Nanobody mutations against ribosomal RNA small subunit methyltransferase D

The target is ribosomal RNA small subunit methyltransferase D from a Gammaproteobacteria bacterium.

Target sequence: MNYATLMTPRPQERSVRIIGGKWRGRKIAFANGHSVRPTPSRIRETLFNWLQMDVVGARTLELFGGSGVLSFEALSRGALSADVVERDPRVSAAIEARRQELAADTVAVHTADASAWIRDATDVWDIVFVDPPFAESLLEPILQTLGPRVRAGGFVYAESAAPLPSEVIPGGFELHRQKRAASVHFALLRRQ

Starting nanobody, numbered sequentially along the chain: EVQLVESGGGLVQPGGSLRLSCTTSTSVSSLRAAGWYRQAPGKQRELVASITSSGSTLYADSMKGRFTISRDNARNTVFLEMNNLTTEDTAVYYCNAKFPLSGPGYYEYWGQGTQVTVSS

The predicted pose of the binder on its target:
Amino acid sequence: MNYATLMTPRPQERSVRIIGGKWRGRKIAFANGHSVRPTPSRIRETLFNWLQMDVVGARTLELFGGSGVLSFEALSRGALSADVVERDPRVSAAIEARRQELAADTVAVHTADASAWIRDATDVWDIVFVDPPFAESLLEPILQTLGPRVRAGGFVYAESAAPLPSEVIPGGFELHRQKRAASVHFALLRRQ
Amino acid sequence: EVQLVESGGGLVQPGGSLRLSCTTSTSVSSLRAAGWYRQAPGKQRELVASITSSGSTLYADSMKGRFTISRDNARNTVFLEMNNLTTEDTAVYYCNAKFPLSGPGYYEYWGQGTQVTVSS
């Protein structure tokens, strides 16, 4: 009896490419499953064009790590450091593996819940990325806590399923940029 | 109150070279980051090259192999060496410097700019 081994499809390696900077073209592999959805390259292109005057030398914070691609893109374009928060240990470990492959010594990966982590934080960042799972309704509560964590003149990037209502913009911030790409709305807020 | 003074711009023929200087009123050894940016008429200001406190350098893709950023701590100066210039390099070039605060964040300073014109 000749059993041909059934080819179970292997989970494909999922990756995104860094668009610009010193790592342009490098693939960032990320964990399969667990709803990891990296920010698309079109959105990243637009975002980092908006930030090109501000990313060099910046300390960045990514509160919902996922693939970590926003942090790695920022470092590729001259950011000084990144803190990346991700609550799923398997996803966090994948980010850490990419950090090691890139020798990105100024990235710190924190396995933690974003809401709890930012509540206890005392640091101040230049650029904060906030891309929570839309179904968890985390965006507004986190935005309302960020004022003390963002430098005057610094930025918050937010992704959402709908345009960001003006009442969700925390005091001391202004809407600096916004755009829609397909079903994703994204905005850049500037701290006054 | 850090002041940045750019110099070294001017008119040059295609294929020519220029060296831009950005002299700071304080030590460049304390820089968090410094960079050269440029703005051509009708275009957005764009990064040309940057250097961090660790000495790590970054260049925009179109400048790869033609431009070199460096710093001279003794002279408090950041340099941009520009070679093989083309008319597409015509722009005002700005020095930017970011200095750390004793706490979080940084002070950011811009020079007034120096014109580079590459005539065809």

All structures and binding changes described here are computational predictions, not experimental observations.

1. Binder S54, in CDR2, has no steady contact with the target. What does S54G do? Result: Predicted binding is essentially unchanged, and the starting sequence remains the working design. Glycine makes no lasting contact either, so the serine side chain probably contributes little.

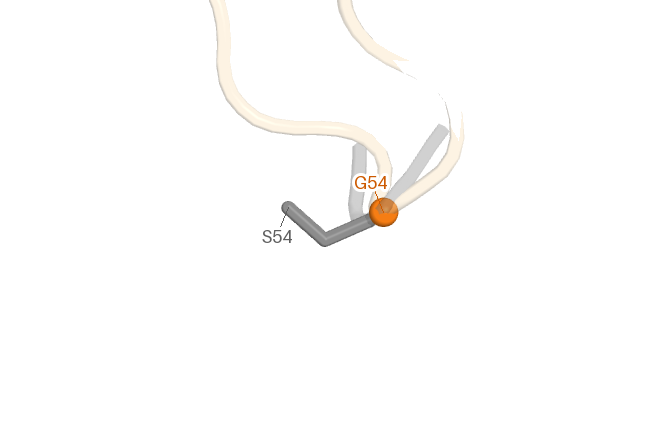
S54G, with the old residue in gray and the new in orange; target residues, blue in close-ups, are too distant to appear here. In every panel, a dashed line is a polar contact in that particular model; the text goes by what most predictions agree on, which may be fewer bonds.

2. Binder T57, also in CDR2, does not consistently reach the target. Does adding a positive charge with T57K matter? Result: Predicted affinity is about the same, and threonine stays. Despite its length, lysine finds no steady partner, which may explain the indifference.

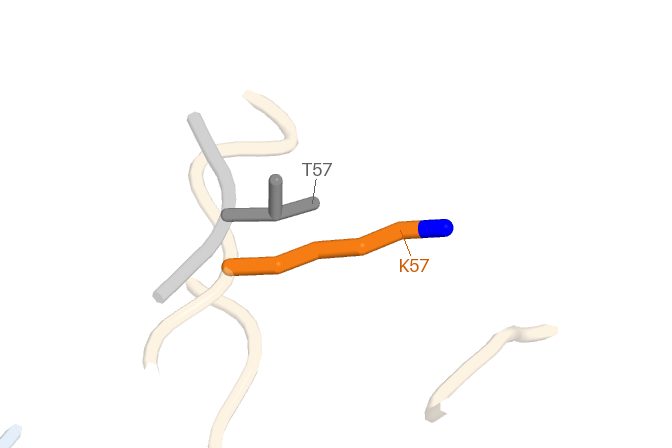
T57K, with no target residue near enough to draw.

3. Binder K98, in CDR3, hydrogen bonds to the backbone of target V56. How does K98L fare? Result: It underperforms in silico by a wide margin and is discarded. The model cannot place this variant reliably, so its contacts are unknown. A leucine side chain cannot donate a hydrogen bond, and losing that link is a likely cause.

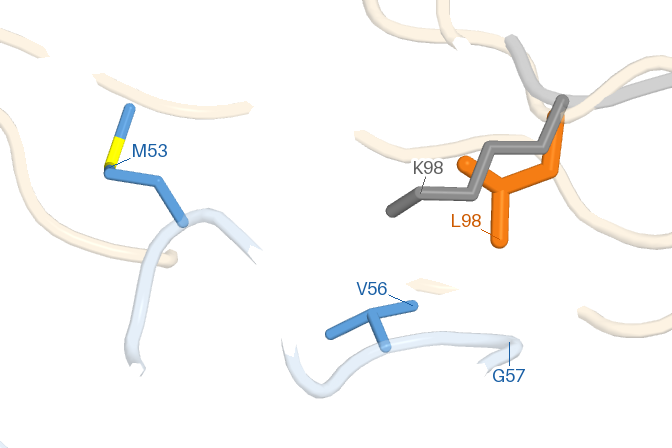
K98L laid onto the earlier design's pose, beside target M53, V56 and G57.

4. Binder S50, in CDR2, rests against target V56. What follows when S50I offers that valine a larger, hydrophobic neighbor? Result: Predicted affinity is much lower, so serine is kept. No dependable binding arrangement emerges. Although isoleucine suits valine chemically, there may be too little room for its branched side chain.

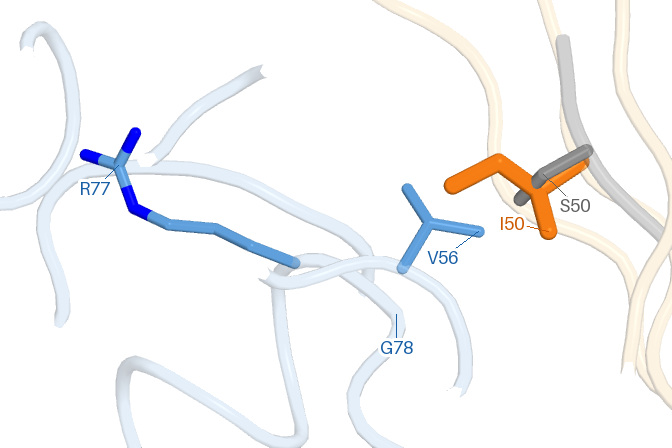
S50I with target V56, R77 and G78.

5. K98E reverses the charge of the binder lysine that bonds to the backbone of target V56. What is the effect? Result: The mutation is predicted to destabilize the complex severely and is not kept. The variant's position on the target is uncertain. Glutamate cannot replace lysine as a hydrogen bond donor, and its negative charge would probably sit poorly near backbone carbonyl oxygens.

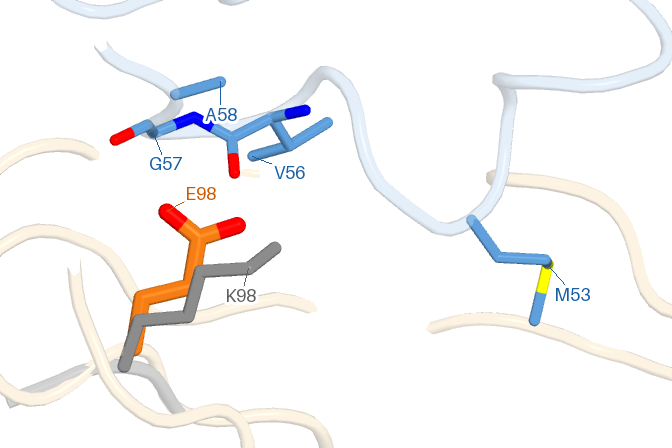
K98E laid onto the earlier design's pose, with target M53, V56, G57 and A58.

6. Binder Y107, in CDR3, makes no steady target contact. What happens when Y107D exchanges its ring for a short acidic side chain? Result: Predicted binding is greatly improved, and this variant becomes the working design. Aspartate has no steady target partner either, so contacts do not explain the gain. An effect on loop shape or overall charge is possible.

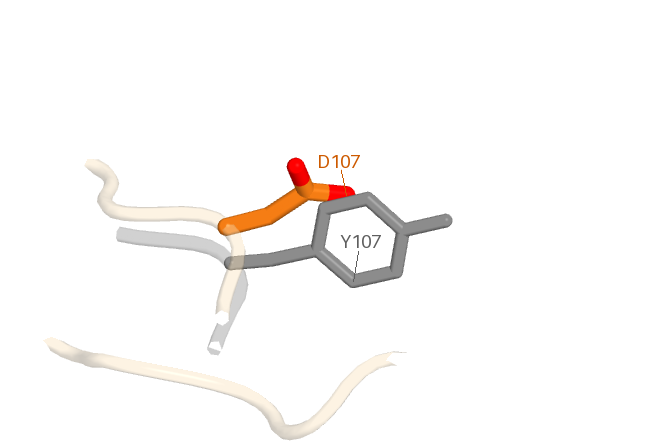
Y107D, with no target residue close enough to show.

7. Binder L58, in CDR2, lies against target G21, K22 and R77. How does shortening it with L58V compare? Result: The variant outperforms the working design in silico, and L58V is carried forward with Y107D. Valine still meets target K22 and R77 but gives up G21, while binder L47 gains a backbone hydrogen bond to target Q52. The smaller side chain may let the nanobody settle more favorably.

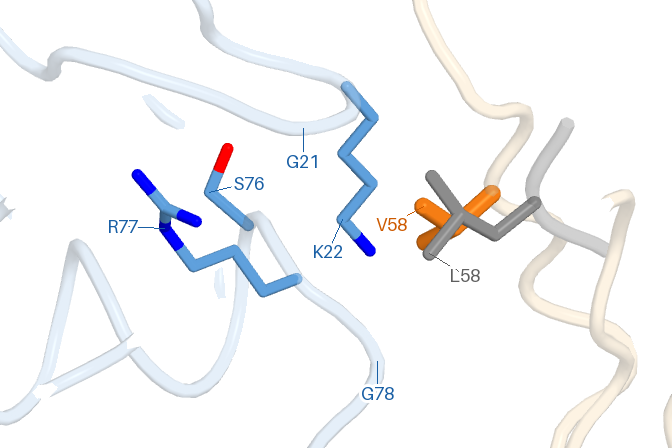
L58V with target G21, K22, S76, R77 and G78.

8. Binder P100, in CDR3, has no persistent contact with the target. What comes of replacing this rigid residue through P100S? Result: Predicted affinity is higher, and P100S joins the working design. Serine does not engage the target steadily either, leaving the gain unexplained by contacts. Removing proline's backbone constraint may help the loop adopt a more suitable shape.

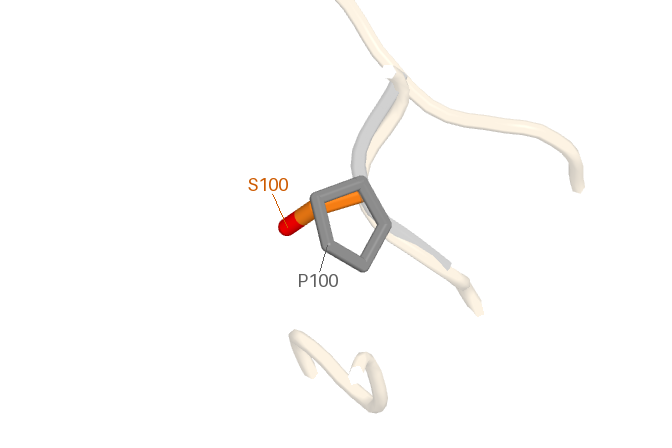
P100S, with no target residue within drawing range.

9. In the current working design, binder T57 just grazes target K22. What does T57K do in this setting? Result: Predicted binding is again about unchanged, and the mutation is left out. Lysine also only brushes K22, probably too lightly for the like charges to matter.

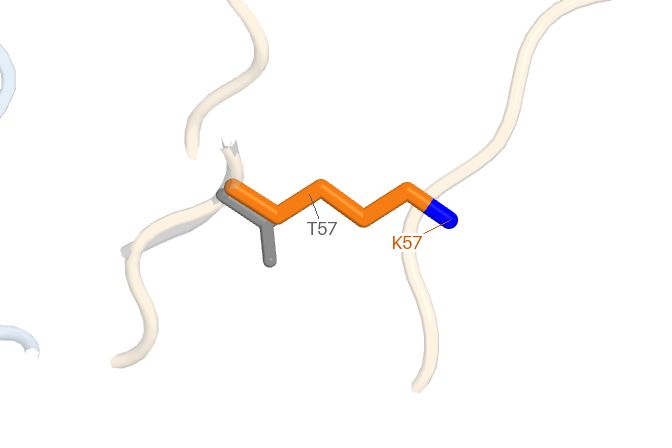
T57K in the updated design, with no target residue close enough to draw.

10. Binder V58 contacts target K22 and R77. How does an aromatic ring, introduced by V58F, fare here? Result: Predicted binding is reduced, so valine stays. Phenylalanine lies against target S76 and R77 and no longer meets K22. Since valine also does better than leucine, this site seems to prefer a compact side chain.

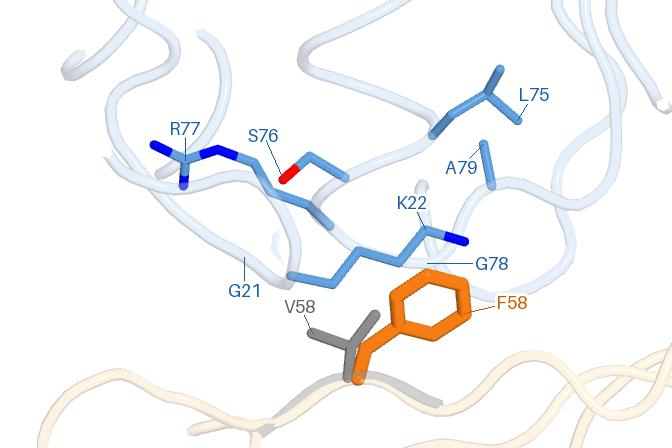
V58F with target G21, K22 and the stretch from L75 to A79.

11. Binder Y106, in CDR3, both leans against target R151 and hydrogen bonds to it. What happens with Y106Q, which is polar but has no ring? Result: Predicted affinity is far lower, and tyrosine is retained. Glutamine holds no steady target contact. It probably lacks the reach and broad, flat surface that let a ring lie against arginine.

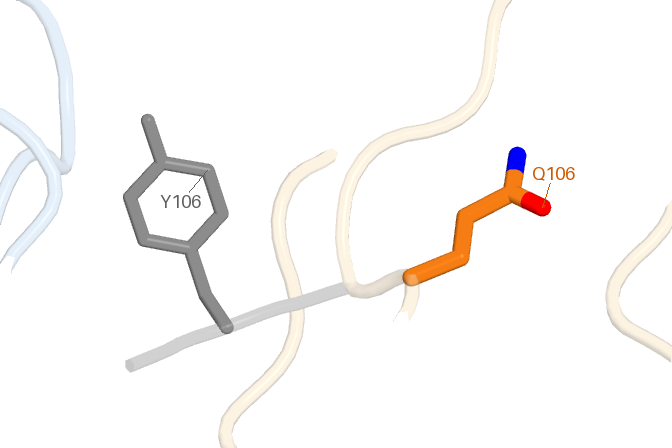
Y106Q, with the old binder laid onto the new pose and no target residue near enough to draw.

12. In the working design, binder S56 of CDR2 hydrogen bonds to target K22. What does S56I change? Result: The variant underperforms badly in silico and is set aside. Isoleucine only skims K22, and binder V58 loses its contact with that lysine. Binder R32 also ceases to sit close to the like charge of target R59, but any relief seems outweighed by the loosened hold on K22.

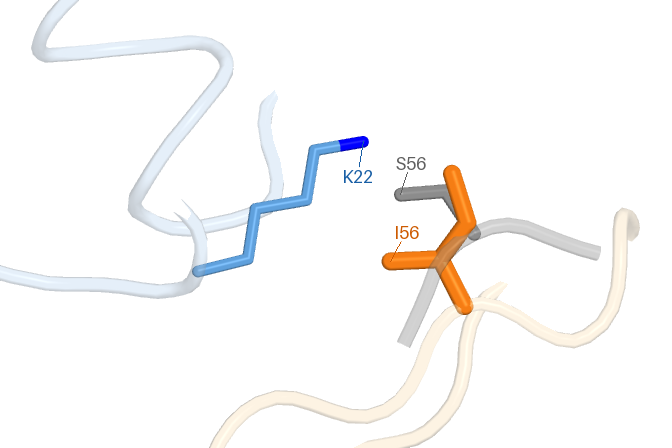
S56I beside target K22.

13. Binder R32, in CDR1, forms a salt bridge with target D126 and a hydrogen bond to the backbone of target G57. It also touches target L80 and R59, the latter sharing its positive charge. How does R32Y fare? Result: Predicted binding is sharply reduced, and arginine stays. The model finds no trustworthy placement for the variant. Tyrosine removes the like-charge pairing but cannot form the salt bridge, which probably matters more.

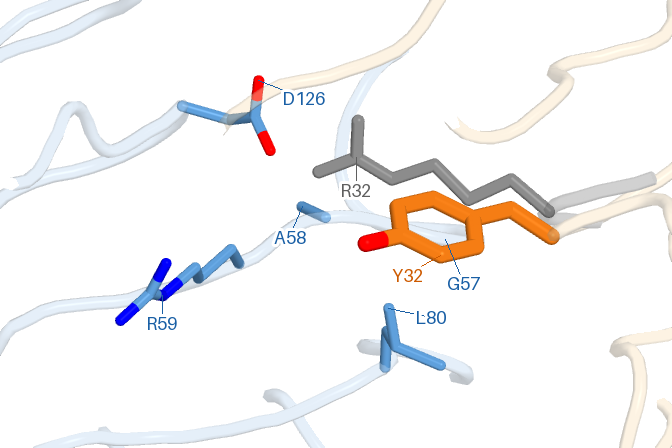
R32Y with target G57, A58, R59, L80 and D126.

14. Y106F removes only the hydroxyl from the binder tyrosine that touches and hydrogen bonds to target R151. What is the effect? Result: Predicted affinity is about the same, and the working design keeps tyrosine. Phenylalanine loses the hydrogen bond but still rests against R151. Together with Y106Q, this suggests that the ring supplies most of the benefit.

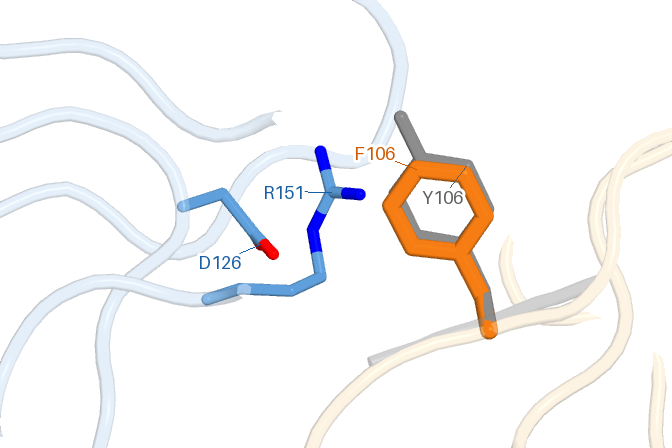
Y106F with target D126 and R151.

15. Binder S50 sits against target V56. What does S50P, a small but cyclic replacement, do? Result: It is predicted to destabilize the complex greatly and is dropped. Proline still touches V56, so contacts alone do not explain the loss. Its restricted geometry and missing backbone NH may disturb the strand at the base of CDR2.

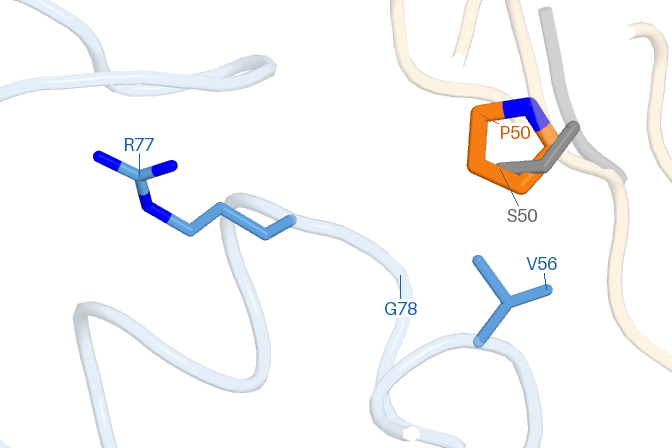
S50P with target V56, R77 and G78.

16. Binder K98 now hydrogen bonds to the backbones of target M53 and V56. How does K98F fare beside these hydrophobic residues? Result: Predicted affinity is much lower, and lysine remains. The variant cannot be positioned with confidence. Phenylalanine, like leucine and glutamate, has no side-chain donor, supporting the inference that this position depends on bonding to the target backbone.

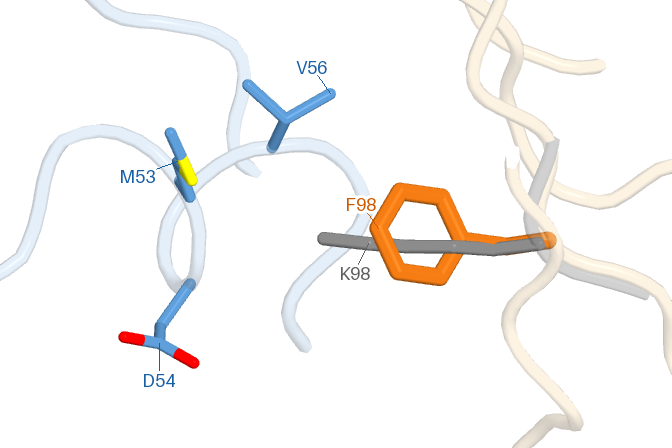
K98F laid onto the earlier design's pose, near target M53, D54 and V56.

17. Binder R32 pairs with target D126, bonds to the target backbone at G57, and lies against target L80 and the like-charged R59. What happens when R32S puts a small polar residue there? Result: The variant strongly underperforms in silico and is not adopted. Its binding arrangement is unresolved. With both serine and tyrosine faring poorly, arginine's combination of reach and positive charge appears to be what counts.

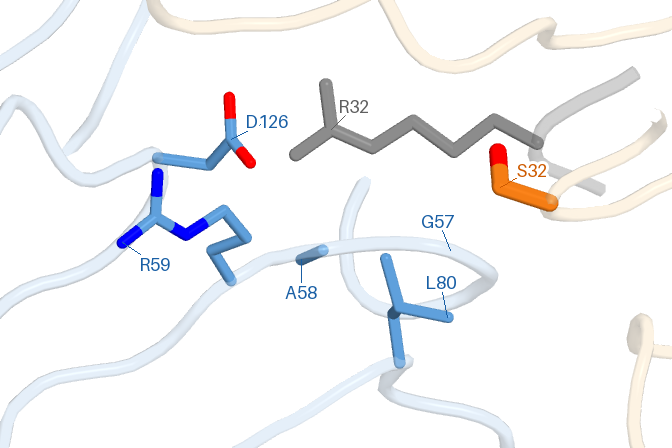
R32S with target G57, A58, R59, L80 and D126.

The best design overall carries L58V, P100S and Y107D. Its predicted binding is greatly improved over the start, and its interface is modelled with confidence.

Final sequence: EVQLVESGGGLVQPGGSLRLSCTTSTSVSSLRAAGWYRQAPGKQRELVASITSSGSTVYADSMKGRFTISRDNARNTVFLEMNNLTTEDTAVYYCNAKFSLSGPGYDEYWGQGTQVTVSS

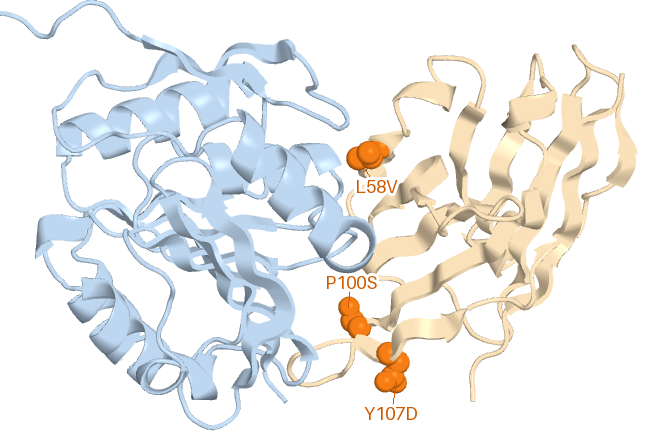
The final complex, with the target in pale blue, the binder in pale orange and side chains that differ from the start as orange spheres.

Against this target, the predictions favor long, positively charged hydrogen bond donors at binder positions 32 and 98: arginine to reach target D126 and the G57 backbone, and lysine to reach the backbone of target M53 and V56. They also favor an aromatic ring at binder position 106 against target R151, with the hydroxyl optional. In CDR2 they prefer small side chains: serine at 50 beside target V56, serine at 56 bonding to target K22, and valine at 58 against target K22 and R77.

Other modelled contacts are untested by mutation. These include binder Y37, R45 and W110 around target M53, binder A33 and L47 against target V56, and the salt bridge from binder D61 to target R24. Away from direct contact, the predictions favor serine at 100 and aspartate at 107 in CDR3, and are indifferent to the mutations tried at binder positions 54 and 57. They argue against replacing binder R32 or K98, removing the ring at 106, putting proline at 50, or placing bulky hydrophobic side chains at 50, 56 or 58.